# A minibinder against a Bacillota phosphoesterase

The target was a phosphoesterase from Bacillota.

Target sequence: MRVGILSDSHGNLKRAEQAVRRMGQLDLLLHAGDYYEDALLLADGCGVEVKGVAGNCDRFAPGPEEQILEVEGYRIYLTHGHLFGVKRGLERLAERAGKVGASIVIYGHTHVPLKKVANGVLYLNPGSIAWPRITGRPGFAVLEFRRSGFSAEIYEL

Starting binder sequence: SEFMFRLNVYRKLRKMLRKRKLAIIKPKVKRDKKGAYALIKARGKDGKIRYFYYDVKTKKLRRIK

Folding the sequences together gives this model.
């Protein structure tokens, strides 16, 4: 099972399409916000289920602040991260992850890719498909689930 | 591809609706014998829902509800 991950597309549907094309075959697409509308627009043509959350810039189309998903026996917590101060550290996000029992936390907001395991929980930020900050390159991620676990990889466009 | 086509339609629609301070909340591209069109559910800052028809060929947007 393959799960595609985008974030912070900020209306750049061309790059979002390029990223989805680069991901190959998908069973699910997740979008970590800014903008939630981009997830809805991608859903019509994507050919797979798309789940999204509202980011700090989502003013006109309020979406859910979080999604809790069960995928291949793993609990995925999807949020934008702005409500947890993720630009200043992951401590508050980690508290929420613990309360919901998440194995995988997907977030955005920082525009900085991150793949980090802490206390048995994967934290995954694909970076921004539109406006990368530190590396200067747009990013996306893929989770691949197997019988014996999963792998996570961040890619550059 | 059909995906690229739909996204290009939505890119144009987003521009048009943003000028009216509306966000797309349910897009659908459809086709009939006359060509491609889109049915759009949109929401404004006032929380009110509006429905639009967009003709892809003529690039004209009209409100239907």
């Amino acid at each position: 099972m393959r799960v595609g991950i985008l974030s912070d597309s900020h209306g750049n549907l061309k790059r979002a399409e390029q990223a989805v094309r680069r991901m190959g075959q998908l069973d699910l697409l997740l979008h970590a916000g800014d903008y939630y509308e981009d997830a809805l627009l991608l859903a019509d043509g994507c050919g797979v289920e798309v789940k999204g959350v509202a980011g700090n810039c989502d003013r006109f189309a309020p979406g859910p602040e979080e999604q809790i998903l069960e995928v291949e026996g793993y609990r995925i917590y999807l949020t934008h991260g702005h409500l947890f101060g993720v630009k200043r550290g992951l401590e508050r996000l980690a508290e929420r992850a613990g309360k919901v029992g998440a194995s995988i936390v997907i977030y955005g907001h920082t525009h900085v890719p991150l793949k980090k395991v802490a206390n048995g929980v994967l934290y995954l930020n694909p970076g921004s498909i539109a406006w990368p900050r530190i590396t200067g390159r747009p990013g996306f991620a893929v989770l691949e689930f197997r019988r014996s676990g999963f792998s996570a990889e961040i890619y550059e466009l | 591809s059909e995906f690229m086509f739909r996204l290009n339609v939505y890119r144009k629609l987003r521009k048009m609706l943003r000028k009216r301070k509306l966000a797309i909340i349910k897009p659908k591209v459809k086709r009939d014998k006359k060509g491609a069109y889109a049915l759009i559910k949109a929401r404004g800052k006032d929380g009110k829902i509006r429905y639009f028809y967009y003709d892809v060929k003529t690039k004209k947007l009209r409100r239907i509800k």

All structures and binding outcomes described here were computed, and none was measured at the bench.

## 1. M4Y

Predicted binding was essentially unchanged by M4Y, in the binder's first helix. Met4 had rested against the target's Glu17, which the tyrosine only grazed, and the salt bridge from binder Lys28 to target Asp44 disappeared. Neither contact seemed decisive, and the parent sequence stayed as it was.

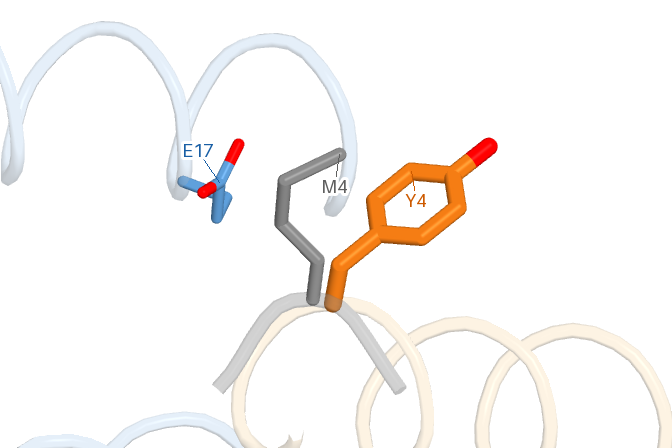
M4Y beside target Glu17, with the old side chain in gray, the new one in orange and the target in blue. Each close-up shows one of several predicted models, with close polar atoms joined by dashes; some don't hold up in repeat predictions, and the text doesn't count them.

## 2. L7Y

L7Y, one turn along the helix, was disfavored by the calculation. Leu7 had sat against the target's Glu17 and Leu42, whereas the variant could not be placed reliably. A large, hydroxyl-bearing ring may have been too much for a site suited to an aliphatic side chain.

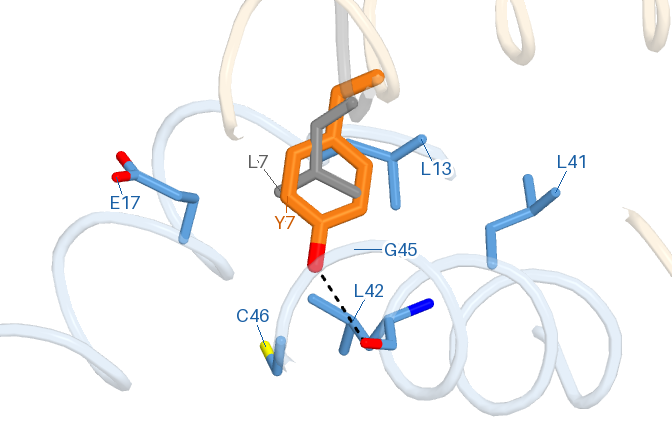
L7Y with target Leu13, Glu17, Leu41 and Leu42.

## 3. I24V

With I24V, in the binder's first strand, predicted binding was weaker. Ile24 had hydrogen-bonded through its backbone to the target's Glu37 and packed against Glu37 and Leu41. The variant had no dependable pose, but valine has the same backbone, so the missing methyl group was the likelier cause.

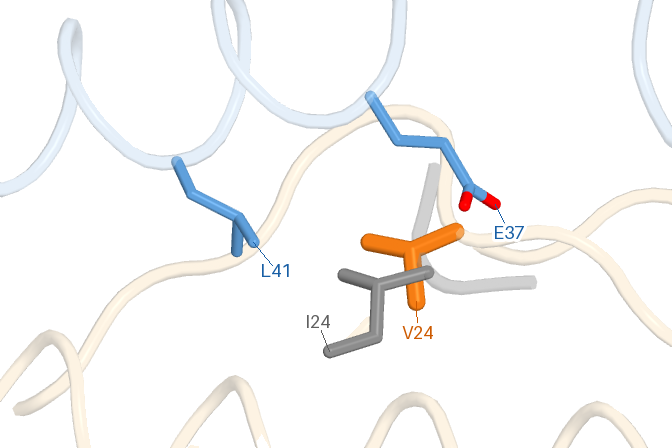
I24V with target Glu37 and Leu41.

## 4. R18M and K28E

The pair R18M and K28E came out behind in the prediction. Arg18, on the binder's helix, had formed a salt bridge with target Glu37, and Lys28, on the first strand, another with target Asp44. No clear binding mode remained. Removing two positive charges and adding a negative one probably suited this acidic surface poorly, though neither change was tested alone.

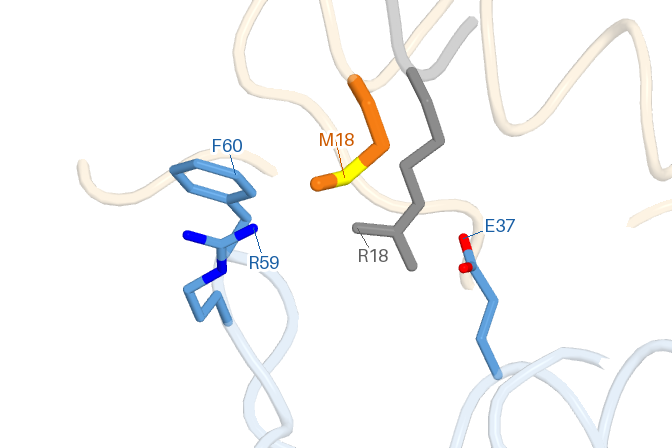
R18M with target Glu37, Arg59 and Phe60.

## 5. I25V and P27Y

Together, I25V and P27Y made the design less likely to bind, by the model. These first-strand residues had touched the target's Ala61 and Leu41, respectively, and the variant's placement was uncertain. Replacing a compact, rigid proline with tyrosine could have disturbed the strand's fit, but the pair did not isolate that effect.

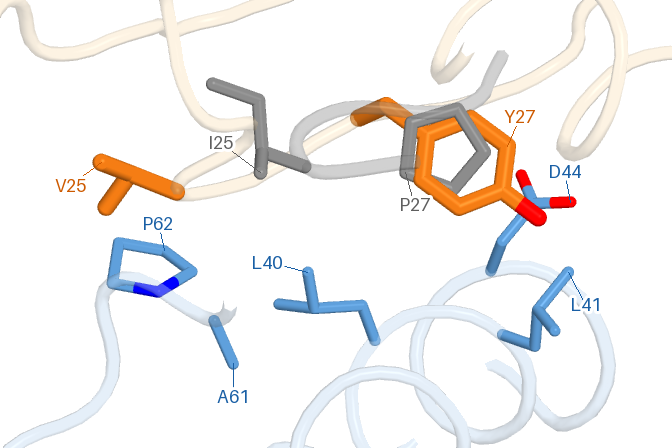
P27Y and I25V with target Leu40, Leu41, Asp44, Ala61 and Pro62.

## 6. F3H and A23H

F3H combined with A23H was predicted to be harmful. The binder's Phe3 had covered target Glu17, Val20, Leu42, Gly45 and Cys46, while Ala23, on the first strand, lay against the target loop at Phe60 and Ala61. The model gave no trustworthy pose. Polar imidazoles may have matched either of these largely nonpolar patches badly.

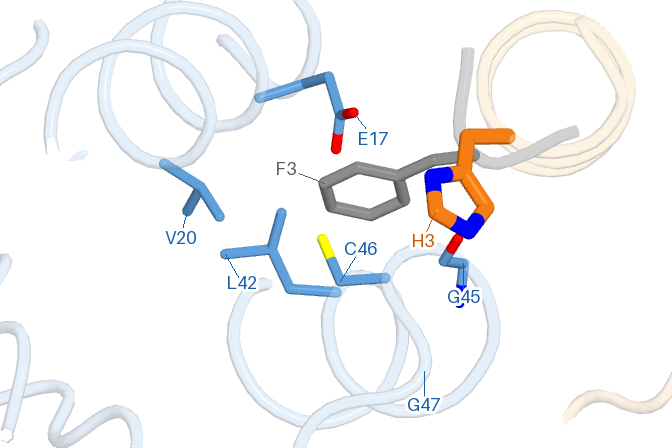
F3H with target Glu17, Val20, Leu42, Gly45 and Cys46.

## 7. R43G

R43G, in the binder's second strand, was predicted to be harmless, but brought no gain and was not kept. Arg43 had leaned on the target's Pro62, whereas glycine only brushed Phe60 and Ala61. Binder Lys45 picked up target Arg59, and binder Lys28 lost its bridge to Asp44. The long arginine side chain appeared dispensable.

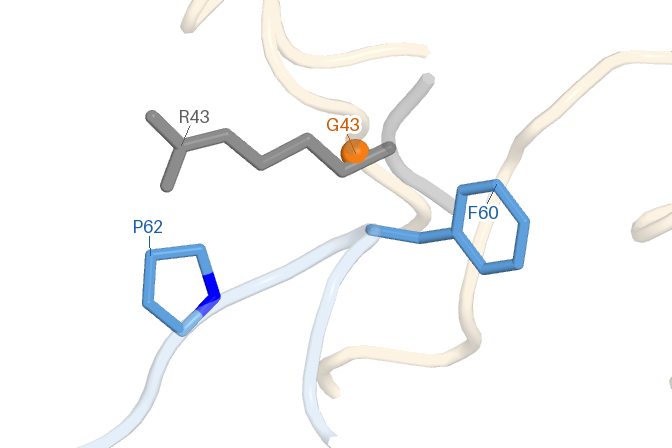
R43G with target Phe60 and Pro62.

## 8. I24N

The calculation disfavored I24N and found no reliable pose for it. Asparagine put a polar amide where the binder's Ile24 had packed against target Glu37 and Leu41. Taken with the valine result, this suggested that the position needed both the size and the nonpolar character of isoleucine.

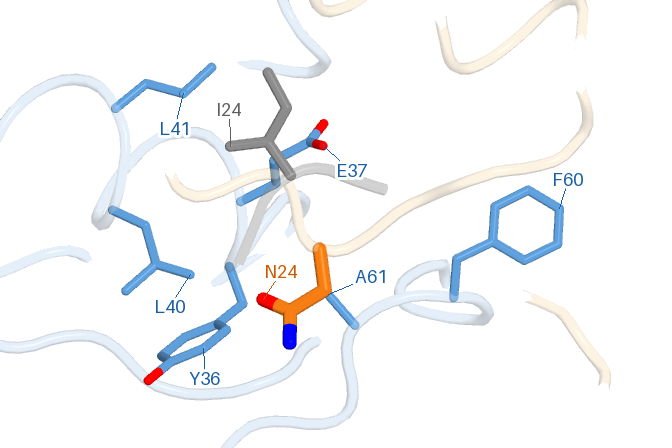
I24N laid onto the parent's pose, with target Glu37, Leu40, Leu41 and Phe60.

## 9. Y10F and P27G

Predicted binding weakened with Y10F and P27G, and the binder's position became uncertain. Its helix residue Tyr10 had contacted target Leu41 and Asp44 and hydrogen-bonded to the latter, while Pro27 also touched Leu41. Phenylalanine lacks the hydroxyl and glycine loosens a backbone, so either change could have been responsible.

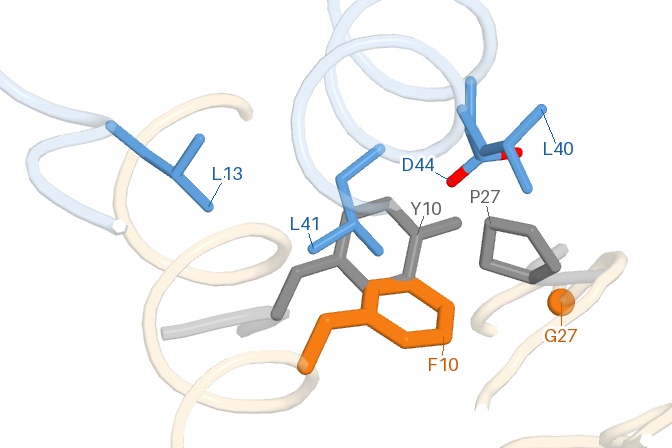
Y10F and P27G with target Leu13, Leu40, Leu41 and Asp44.

## 10. R6Y

R6Y left the design less likely to bind, by the model. Arg6 had reached from the binder's helix to lie against target Asp44 and form a salt bridge. Tyrosine cannot supply that charge, a plausible explanation, although there was no dependable structure to inspect.

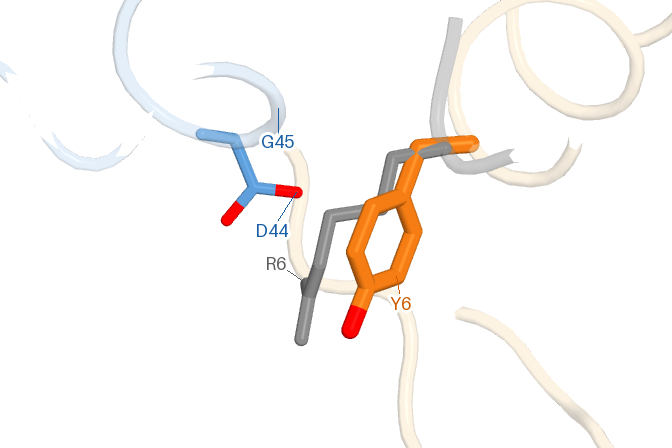
R6Y with target Asp44 and Gly45.

## 11. R14K

R14K fell behind the parent sequence in the prediction. The binder's helix residue Arg14 had bridged to both Glu37 and Asp38 of the target, while the lysine variant had no settled pose. Since the charge was preserved, the reach and broad hydrogen-bonding edge of arginine probably mattered.

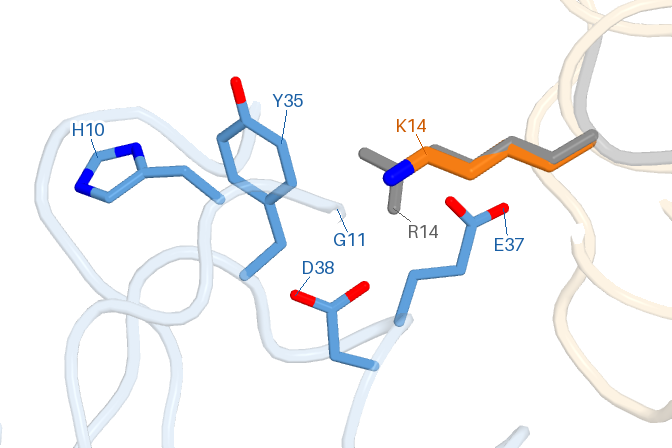
R14K laid onto the parent's pose, with target Gly11, Tyr35, Glu37 and Asp38.

## 12. L7I

With L7I, predicted binding was stronger. Isoleucine kept leucine's contacts with the target's Glu17 and Leu42 and added Leu13. The two side chains are the same size, so branching nearer the backbone apparently gave a fit that the bulk of tyrosine had not. This variant became the parent sequence.

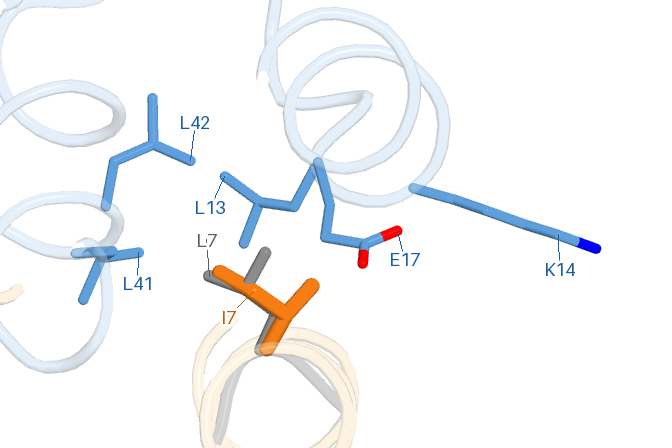
L7I with target Leu13, Glu17 and Leu42.

## 13. F3V and I25V

F3V with I25V came out level in the prediction, and neither was retained. Of Phe3's five target partners, valine kept only Glu17 and Cys46. Binder Ile25, which in this parent just skimmed target Leu40, gave way to a valine resting on Ala61, and binder Arg6 shifted its packing from Asp44 to Gly45. A smaller nonpolar residue seemed tolerable at position 3, although the two changes may have offset each other.

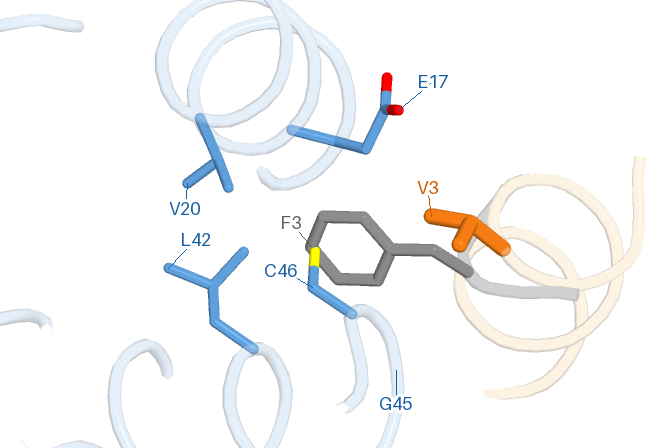
F3V with target Glu17, Val20, Leu42, Gly45 and Cys46.

## 14. R11I

The calculation favored R11I, in the binder's helix, and it joined L7I in the parent sequence. Arg11 had lain against the target's Leu13 and Lys14. Isoleucine touched only Leu13, and binder Arg6 stopped packing against Asp44, so added contacts did not explain the gain. Plausibly it helped to remove a positive charge beside Lys14 and offer Leu13 a nonpolar partner.

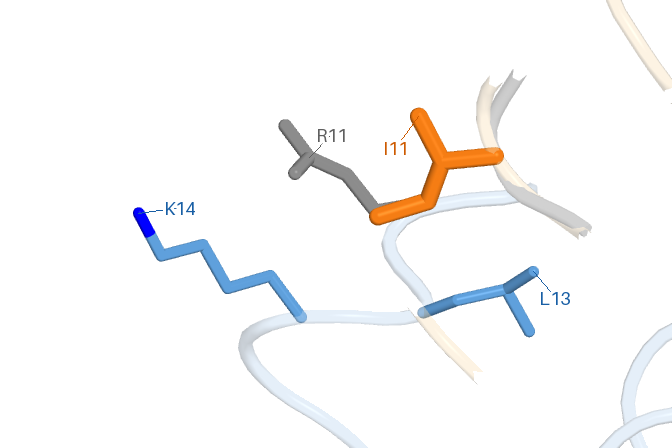
R11I with target Leu13 and Lys14.

## 15. K45M

K45M, in a binder loop, made no appreciable difference to predicted binding and was not carried forward. Methionine rested on the target's Phe60 as lysine had, suggesting that this contact needed no charge. Additional packing of binder Arg6 against Asp44 and binder Ile11 against Lys14 brought no evident benefit.

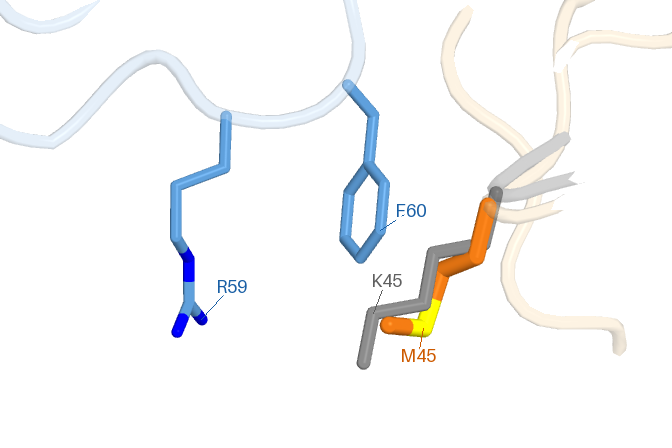
K45M with target Arg59 and Phe60.

## 16. I25F

Predicted binding was far weaker with I25F. In this parent, the binder's Ile25 had sat against target Ala61, and the variant could not be docked convincingly. The ring may have crowded the target loop, or the strand may have preferred a beta-branched residue, consistent with valine being tolerated in round 13.

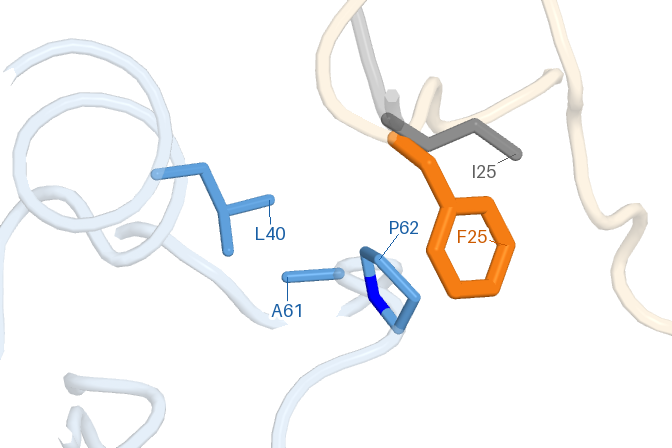
I25F with target Leu40, Ala61 and Pro62.

## 17. K21E and A23V

K21E with A23V came out ahead in the prediction, and both entered the parent sequence. In the preceding parent, binder Ala23 had touched only target Phe60, whereas valine also reached Glu37 and Ala61. The loop residue at binder position 21 hardly met Phe60 as either lysine or glutamate.

Elsewhere, binder Ile11 gained packing against Lys14 and binder Arg14 against Glu37, while Ile25 lost its contact with Ala61. Better filling by valine was the natural reading, but neither change was isolated.

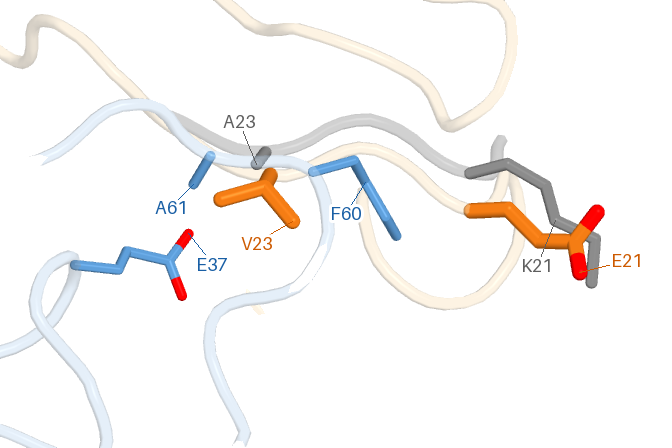
A23V and K21E with target Glu37, Phe60 and Ala61.

## 18. V23R and V29H

The first-strand pair V23R and V29H was strongly disfavored by the calculation. Arg23 still touched the target's Phe60 and Ala61 but lost Glu37, while His29 kept valine's backbone hydrogen bond to target Asp44. A long, charged side chain may have fitted poorly at position 23, but these modest contact differences did not account for so large a drop, and His29 may have contributed.

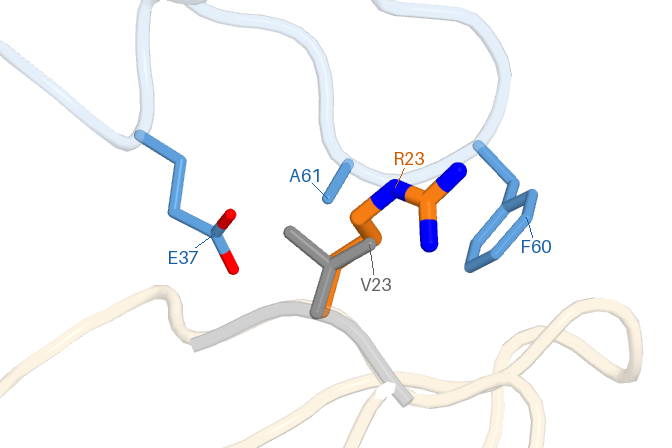
V23R with target Glu37, Phe60 and Ala61.

## The best design and what the target wanted

The best design was that of round 17, carrying L7I, R11I, K21E and A23V. Its predicted binding was far stronger than that of the starting sequence, and its interface was modeled with confidence.

Final binder sequence: SEFMFRINVYIKLRKMLRKRELVIIKPKVKRDKKGAYALIKARGKDGKIRYFYYDVKTKKLRRIK

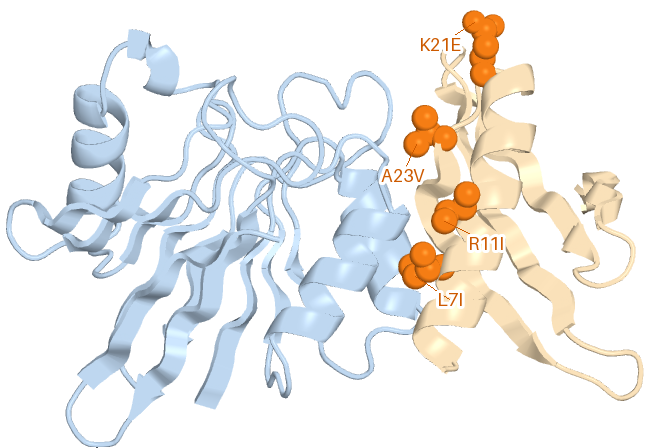
The final complex, with the target in pale blue, the binder in pale orange and the side chains that differ from the start as orange spheres.

Along the binder's helix, the predictions favored a nonpolar face: isoleucine at positions 7 and 11 against target Leu13, and phenylalanine, or possibly valine, at position 3 near Cys46. Beside it, they favored partners for the target's acids, with binder Arg6 and Tyr10 engaging Asp44, and Arg14 engaging Glu37, Asp38 and the backbone of Gly11.

The binder's first strand made backbone hydrogen bonds from Ile24 to target Glu37 and from Val29 to target Asp44. Here the best-ranked design had compact nonpolar side chains: Val23 against the target's Phe60 loop, and Ile24 and Pro27 against Leu41. Binder positions 4, 43 and 45 each tolerated the one substitution tried.

The predictions argued against aromatic rings at binder positions 6, 7 and 25, a smaller or polar residue at 24, and lysine at 14. Less certainly, because the evidence came from paired changes, they also argued against histidine at 3, bulky polar residues at 23, and removing the positive charges at 18 and 28.